Q: The target is a bacterial ParE-like toxin domain-containing protein, and the binder is a nanobody.

Target sequence: MISRTTRTFWKHFDALPLVAQRQGIRAYALWRADPFHTSLHFKCVSDTHGVWSARIGLHWRALGTRDGDEVVWFWIGSHADYDRLL

Starting design: EVQLVESGGGLVQAGGSLRLSCAASGFTVGLYYTGWYRQAPGKQRVVVASIDFDGNTKYSNSVKGRFTISRDNAKNTVYLQMNSLKPEDTAVYYCAKIYSFSLDDDDDGYVYWGQGTQVTVSS

Co-folded model of the target and the binder:
């Protein structure tokens, strides 16, 4: 599965506390090896826009648009902020 | 504030060696792709070497076997060891923070640059 990122994703990533940045890197390494690993909860959260979500530890989430075998990650943030987006 | 400060450039004879250093602040180098680019007079800035957050490295064909990128996470510093230098290696060398998950990612958006350090290799 192919991963791309947007500039907006990196703006969100830069703003994360260090612990969240470290968890994000570990989650990406796991997703790259096994996108459907049970700990990631990688799933479609909007069929209309093709938006998929991944869990990054207990407190963080990432969002991407998926087209076939490619995901473009556009957001990462707290679980609370994630709930407000959906 | 993000800062990248290059040092270690200078004048060296062909066949010689230099070690470039990049002291980073405002971010943790081990959590981002980082690398070295160079710009010869009148040319475009091109990638020389990069290192990802897992420590995987990539080199341009022109420097493979001669240059080695490394980092020291405790010092938040990225290095470029340059051996067997040639006159065509003459350029300003830039340290870079690379916003990407892949060294081959065409959609990585952008790179944050240091100020650069001049390397001049005389024949």
């Amino acid at each position: 599965m192919i991963s791309r990122t947007t500039r907006t994703f990196w703006k969100h990533f830069d703003a994360l506390p260090l612990v969240a940045q470290r968890q994000g890197i570990r989650a990406y390494a796991l997703w790259r090896a096994d996108p459907f690993h049970t700990s990631l909860h990688f799933k479609c959260v909007s069929d209309t826009h093709g938006v998929w979500s991944a869990r990054i530890g207990l407190h963080w989430r990432a969002l991407g648009t998926r087209d076939g075998d490619e995901v473009v990650w556009f957001w990462i943030g707290s679980h609370a902020d994630y709930d407000r987006l959906l | 504030e993000v800062q990248l400060v290059e040092s270690g450039g200078g004048l060296v004879q062909a066949g010689g060696s230099l070690r470039l250093s990049c002291a980073a602040s405002g971010f943790t180098v081990g959590l981002y792709y980082t690398g070295w680019y160079r710009q010869a007079p009148g040319k475009q800035r091109v990638v020389v070497a990069s290192i990802d957050f897992d420590g995987n490295t990539k080199y341009s064909n022109s420097v493979k076997g001669r240059f080695t990128i490394s980092r020291d996470n405790a010092k938040n510093t990225v290095y470029l060891q340059m051996n067997s230098l040639k006159p065509e290696d003459t350029a300003v060398y830039y340290c870079a923070k690379i916003y990407s998950f892949s060294l081959d990612d065409d959609d990585d958006g952008y790179v944050y640059w240091g100020q650069g350090t001049q390397v001049t290799v005389s024949s």

How does the nanobody sit on the target?

A: All structures and binding outcomes here are predictions from a modeled interface, not measurements. Numbering runs sequentially along each chain, without an antibody scheme.

The binding loops cover a mostly helical surface. In CDR1, L31 rests on target Q21 and R22, while Y32 meets target W10, F13, D14 and Q21. In CDR2, F53 lies against target I25 and Y28. CDR3 places K97 and Y99 at target D14, F101 among the target's aromatic rings, and Y110 on target R7.

Q: What does Y32H do to the binder?

A: The tyrosine lies against target W10 and F13 and hydrogen bonds to D14 and Q21. With histidine, predicted binding is far weaker, and no reliable pose emerges. The smaller ring probably cannot provide the same packing while reaching those polar partners.

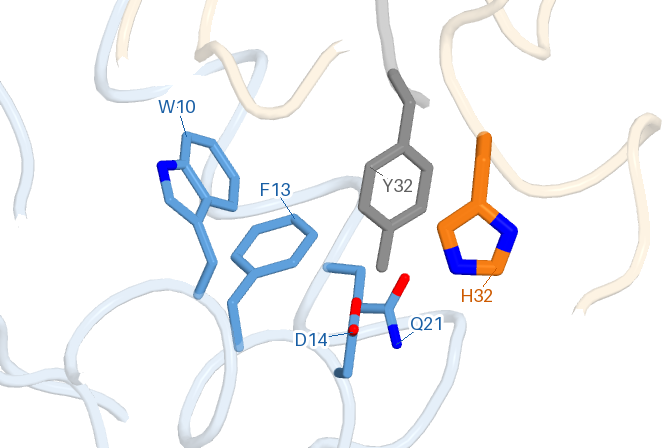
Y32H beside target W10, F13, D14 and Q21, with the old side chain gray, the new one orange and target residues blue. Throughout, dashed lines are the polar contacts of just the one model drawn; the description keeps to bonds found in a majority of the models.

Q: And Y99E?

A: Binder Y99 contacts target W10 and D14, hydrogen bonding to the latter. Predicted affinity is about the same, so the starting design remains the current lead. Glutamate still touches W10 and forms a salt bridge with target R7, but its charge sits near the negative D14, which may cancel the gain.

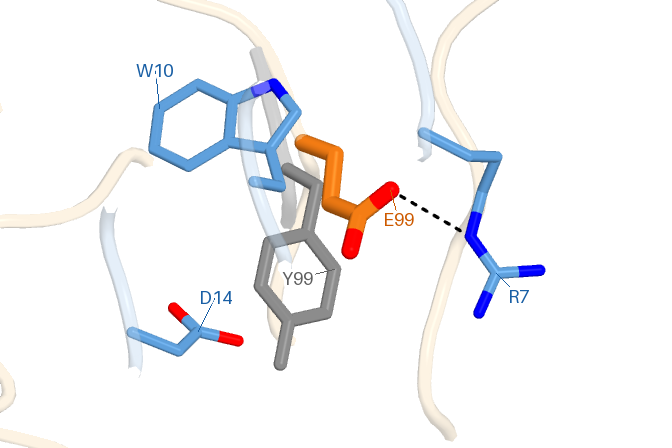
Y99E with target R7, W10 and D14.

Q: What about G109P in CDR3?

A: The glycine has no stable contact with the target. This design is predicted to bind more tightly and becomes the current lead. Proline makes no stable contact either, but the backbone of binder Y99 gains a hydrogen bond to target W10, and binder D105 now touches target I2 and hydrogen bonds to the S3 backbone. Proline restricts the backbone and may favor a loop shape that fits.

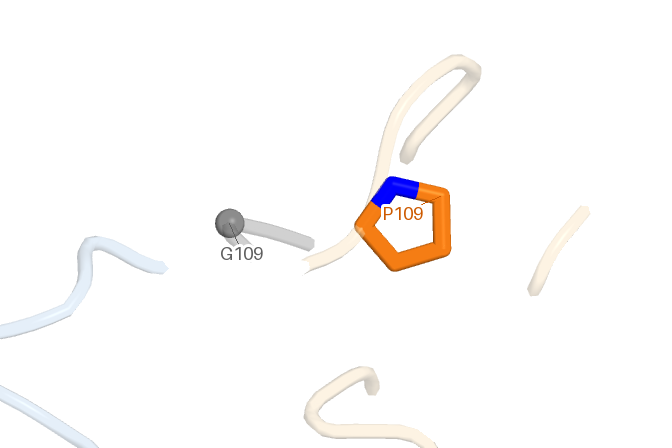
G109P, with the old binder laid onto the new pose and no target residue close enough to draw.

Q: With P109 carried forward, how does L103F fare?

A: Binder L103, also in CDR3, makes no lasting target contact. Predicted binding is essentially unchanged, and leucine stays. Phenylalanine finds no steady partner either, which probably explains the indifference.

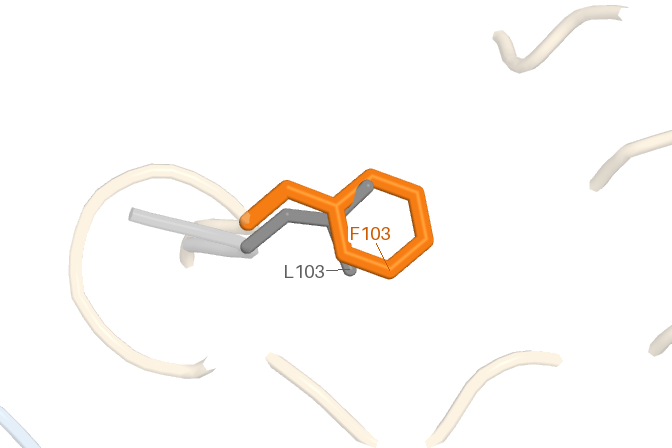
L103F, with no target residue within drawing distance.

Q: What happens with F101S?

A: In the current lead, F101 nestles among target T5, F9, W10, I25 and Y28. Predicted affinity is far lower with serine, and the binder cannot be placed with confidence. A small polar group would likely leave this largely hydrophobic patch unfilled.

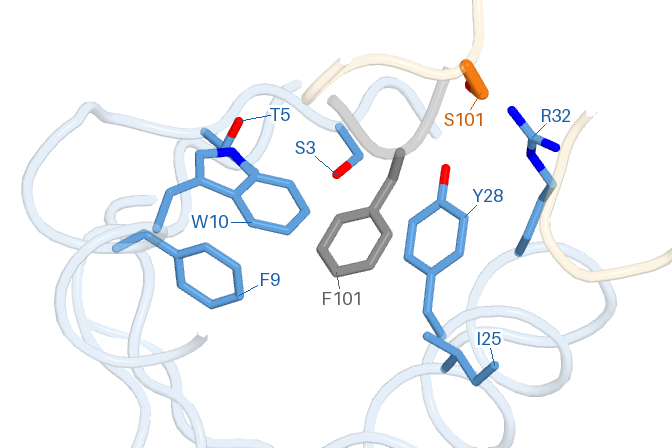
F101S laid onto the earlier pose, among target residues including F9, W10, I25 and Y28.

Q: And methionine there, F101M?

A: It replaces the same ring in the same cluster. Predicted binding is again far weaker, with no dependable pose. Since methionine is hydrophobic too, the two substitutions suggest that the site needs the breadth and rigidity of a ring as well.

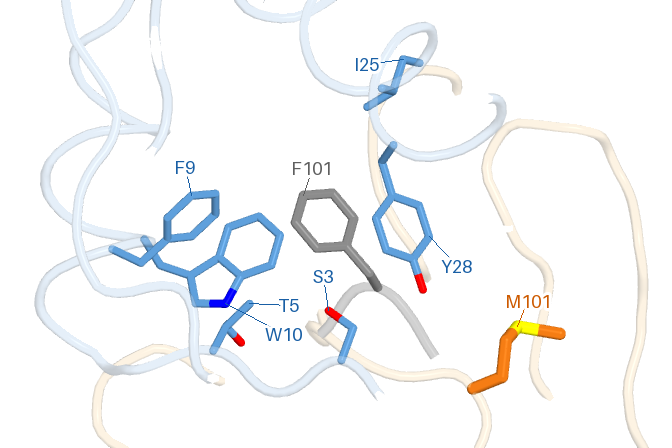
F101M laid onto the earlier pose, near target T5, F9, W10, I25 and Y28.

Q: What about its neighbor, with S100G?

A: Binder S100 only grazes target T5 and W10. The design is predicted to bind more weakly. Glycine grazes the same residues, but the contacts that arrived with P109 disappear. Binder D54 gains a salt bridge to target R32, and binder Y99 settles against target D14, apparently without making up the loss. Extra flexibility may undo the loop shape that proline favors.

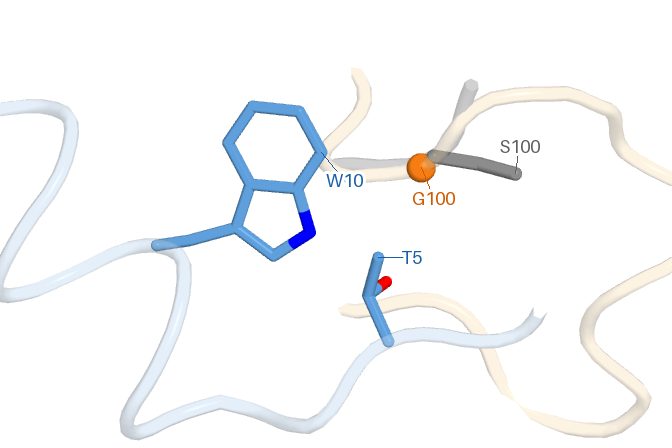
S100G beside target T5 and W10.

Q: How does Y110N compare with the current lead?

A: The binder's tyrosine lies against target R7. With asparagine, predicted affinity is far lower, and the pose is too uncertain to assign contacts. Losing the ring's packing against arginine may be costly in this particular design.

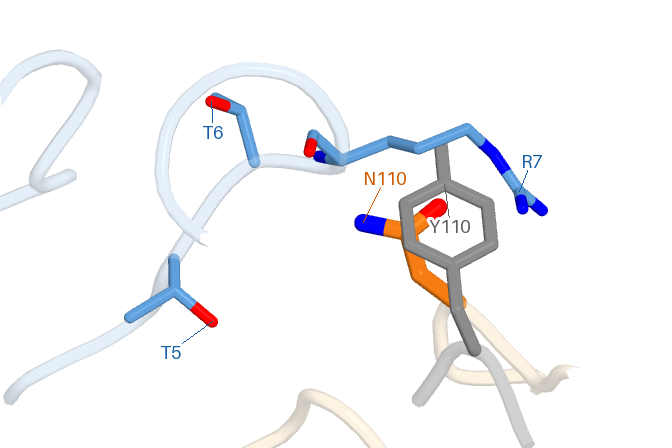
Y110N near target T5, T6 and R7.

Q: What does S100D do?

A: It replaces the serine that brushes target T5 and W10. Predicted binding is far weaker, with no trustworthy pose. Aspartate may be hard to accommodate beside the hydrophobic cluster. Taken with glycine, it suggests that this part of the loop tolerates neither added freedom nor a larger, charged group.

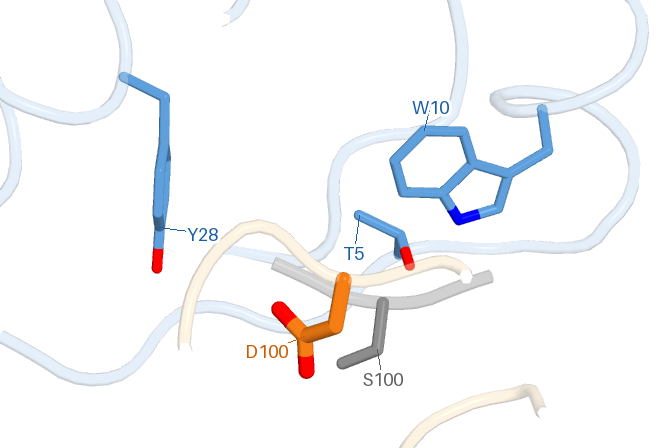
S100D with target T5, W10 and Y28.

Q: And the charge reversal K97E?

A: Binder K97 forms a salt bridge with target D14. This design is predicted to bind far more weakly, and its placement is unresolved. Glutamate removes the attraction and would probably repel D14.

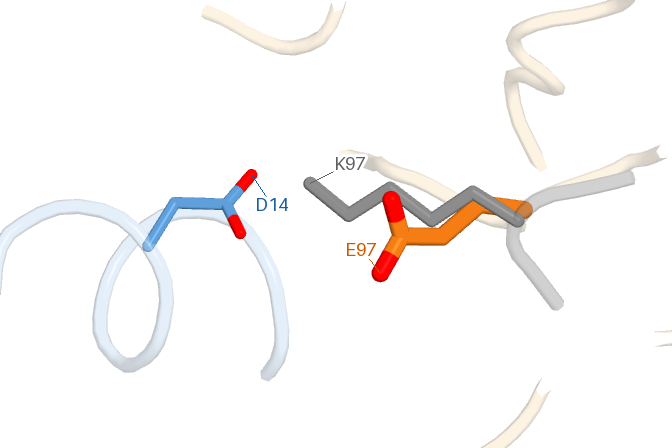
K97E laid onto the earlier pose, beside target D14.

Q: How does Y32V fare?

A: It removes the tyrosine that covers target W10 and F13 and hydrogen bonds to D14 and Q21. Predicted affinity is far lower, and no convincing pose results. Valine has neither ring nor hydroxyl. Together with histidine, it suggests that the site depends on tyrosine's combination of aromatic surface and polar reach.

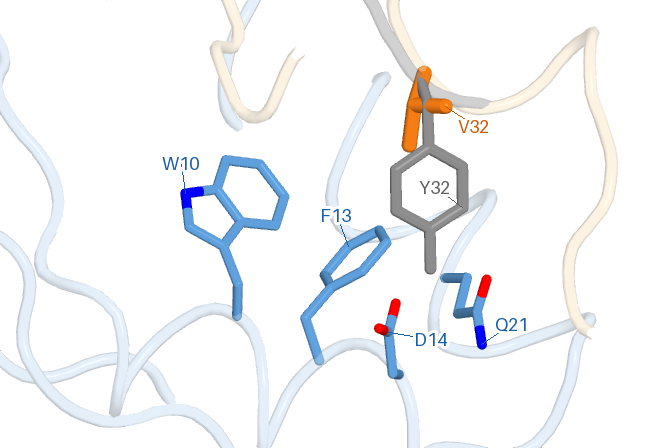
Y32V with target W10, F13, D14 and Q21.

Q: What about D54L in CDR2?

A: In the current lead, D54 has no consistent target partner. Predicted binding is stronger with leucine, making D54L/G109P the current lead. L54 rests against target A29, plausibly extending the nonpolar contact that binder F53 makes next door.

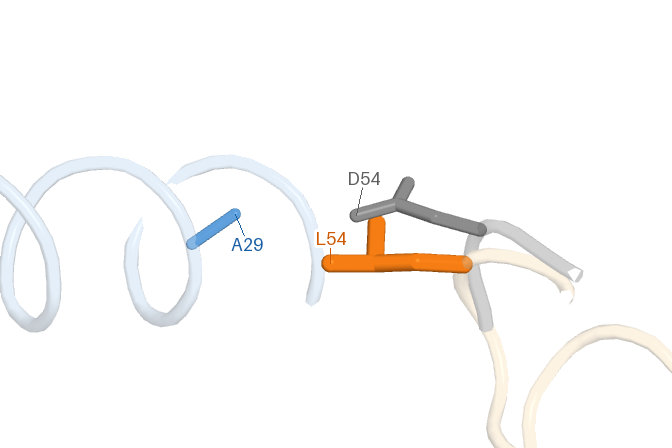
D54L beside target A29.

Q: What does Y110N do in this background?

A: Binder Y110 still lies on target R7. This time predicted affinity is about level, and tyrosine is retained. Asparagine hydrogen bonds to R7, which may stand in for the packing. Only D54L separates this from the earlier Y110N design, so leucine may steady the complex enough to tolerate the change, though the contacts do not establish how.

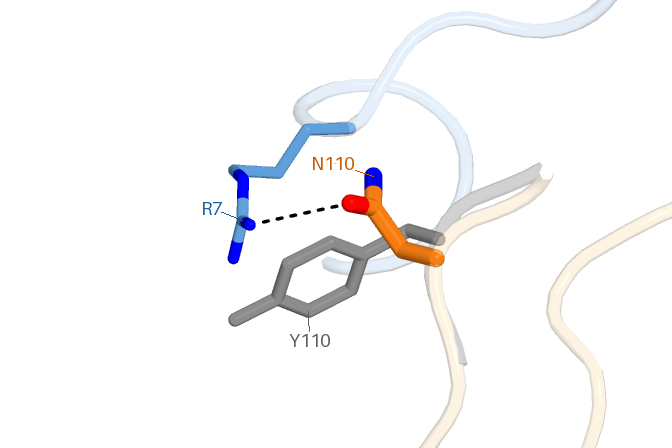
Y110N beside target R7.

Q: And L31F?

A: In the current lead, L31 touches target L18, Q21, R22 and I25. The design is predicted to bind about as tightly, so leucine stays. Phenylalanine keeps Q21, R22 and I25 but loses L18, suggesting that the ring fits without adding useful packing.

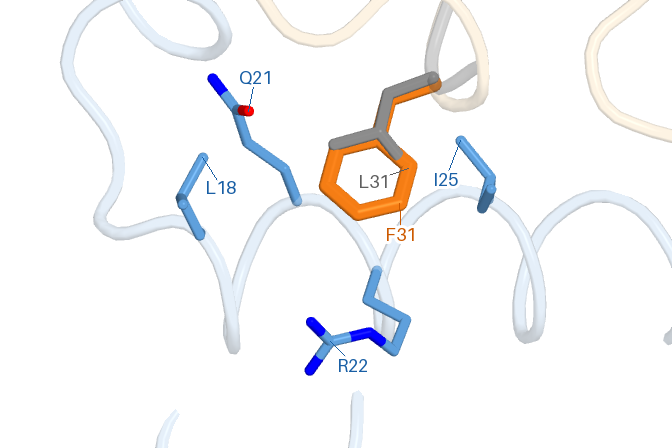
L31F among target L18, Q21, R22 and I25.

Q: What happens with Y33L?

A: Binder Y33, in CDR1, has no persistent contact with the target. Predicted affinity is higher, and L33 joins L54 and P109 in the current lead. Leucine has no persistent contact either, so direct contacts do not explain the gain. An effect on how the binder's own loops settle is possible.

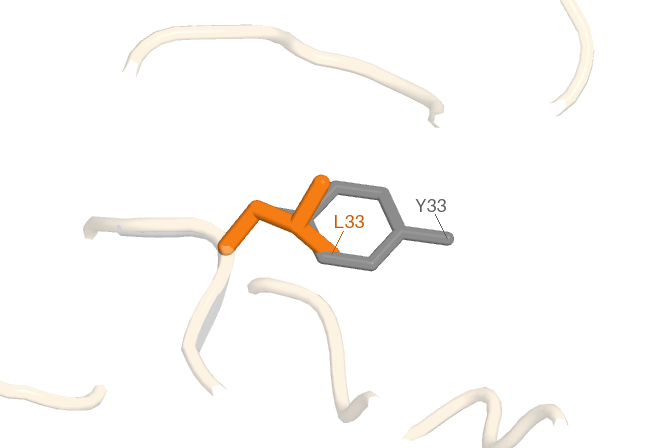
Y33L, with no target residue near enough to show.

Q: How about L31W?

A: Binder L31 now rests on target Q21 and R22. With tryptophan, predicted binding is far weaker. The new ring touches target R22 and I25 but loses Q21. Since phenylalanine is tolerated in the preceding lead, the larger indole may exceed the room available, although the backgrounds also differ at position 33.

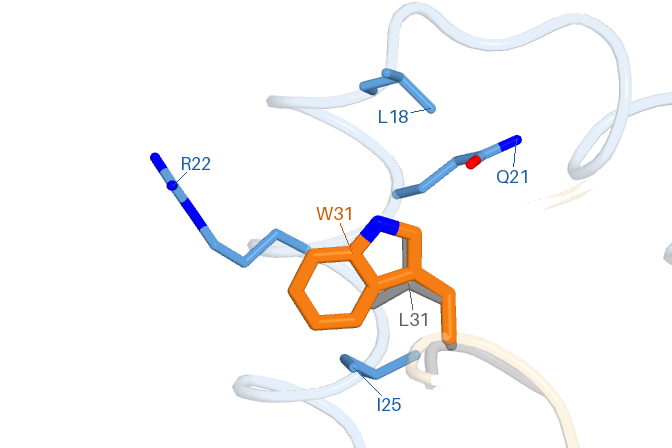
L31W among target L18, Q21, R22 and I25.

Q: And Y110Q?

A: The tyrosine's partner is again target R7. Predicted affinity is much the same, and the current lead stands. Glutamine both lies against R7 and hydrogen bonds to it, so an amide appears able to replace the ring in the designs carrying L54.

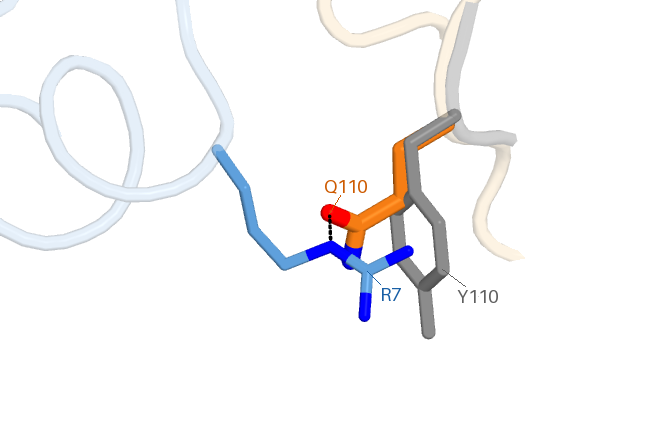
Y110Q beside target R7.

Q: Which design ranks highest overall?

A: Y33L/D54L/G109P, which is predicted to bind far more tightly than the starting design.

Its sequence: EVQLVESGGGLVQAGGSLRLSCAASGFTVGLYLTGWYRQAPGKQRVVVASIDFLGNTKYSNSVKGRFTISRDNAKNTVYLQMNSLKPEDTAVYYCAKIYSFSLDDDDDPYVYWGQGTQVTVSS

Its interface is modeled with confidence and keeps most of the starting contacts. Binder Y99 lies on target W10 and makes a backbone hydrogen bond to it. Binder D105 touches target I2, has a backbone hydrogen bond with R4 and forms a salt bridge with R32. The contact between binder L54 and target A29 is not a steady feature here, so it may not be the whole reason leucine helps.

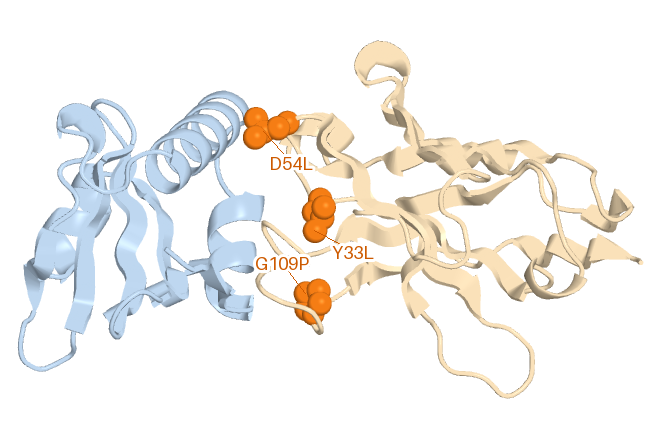
The whole final complex, with the target pale blue, the binder pale orange and the Y33L/D54L/G109P side chains as orange spheres.

Q: What does this target want from a binder?

A: The predictions favor aromatic side chains around target W10: tyrosine at binder position 32, where it also reaches target D14 and Q21, and phenylalanine at binder position 101. They favor lysine at binder position 97, opposite target D14. Binder F53 covers target I25 and Y28, though no substitution tests it.

Around that core, the binder does best in the predictions with serine at 100, proline at 109 and leucine at 33 and 54, so residues with little direct contact deserve attention too. Position 31 accepts leucine or phenylalanine, 99 accepts glutamate, and 110 can meet target R7 with an amide in some backgrounds, though tyrosine is safer.

The predictions argue against shrinking or removing the rings at 32 and 101, placing negative charge at 97 or 100, loosening the loop with glycine at 100, and putting tryptophan at 31.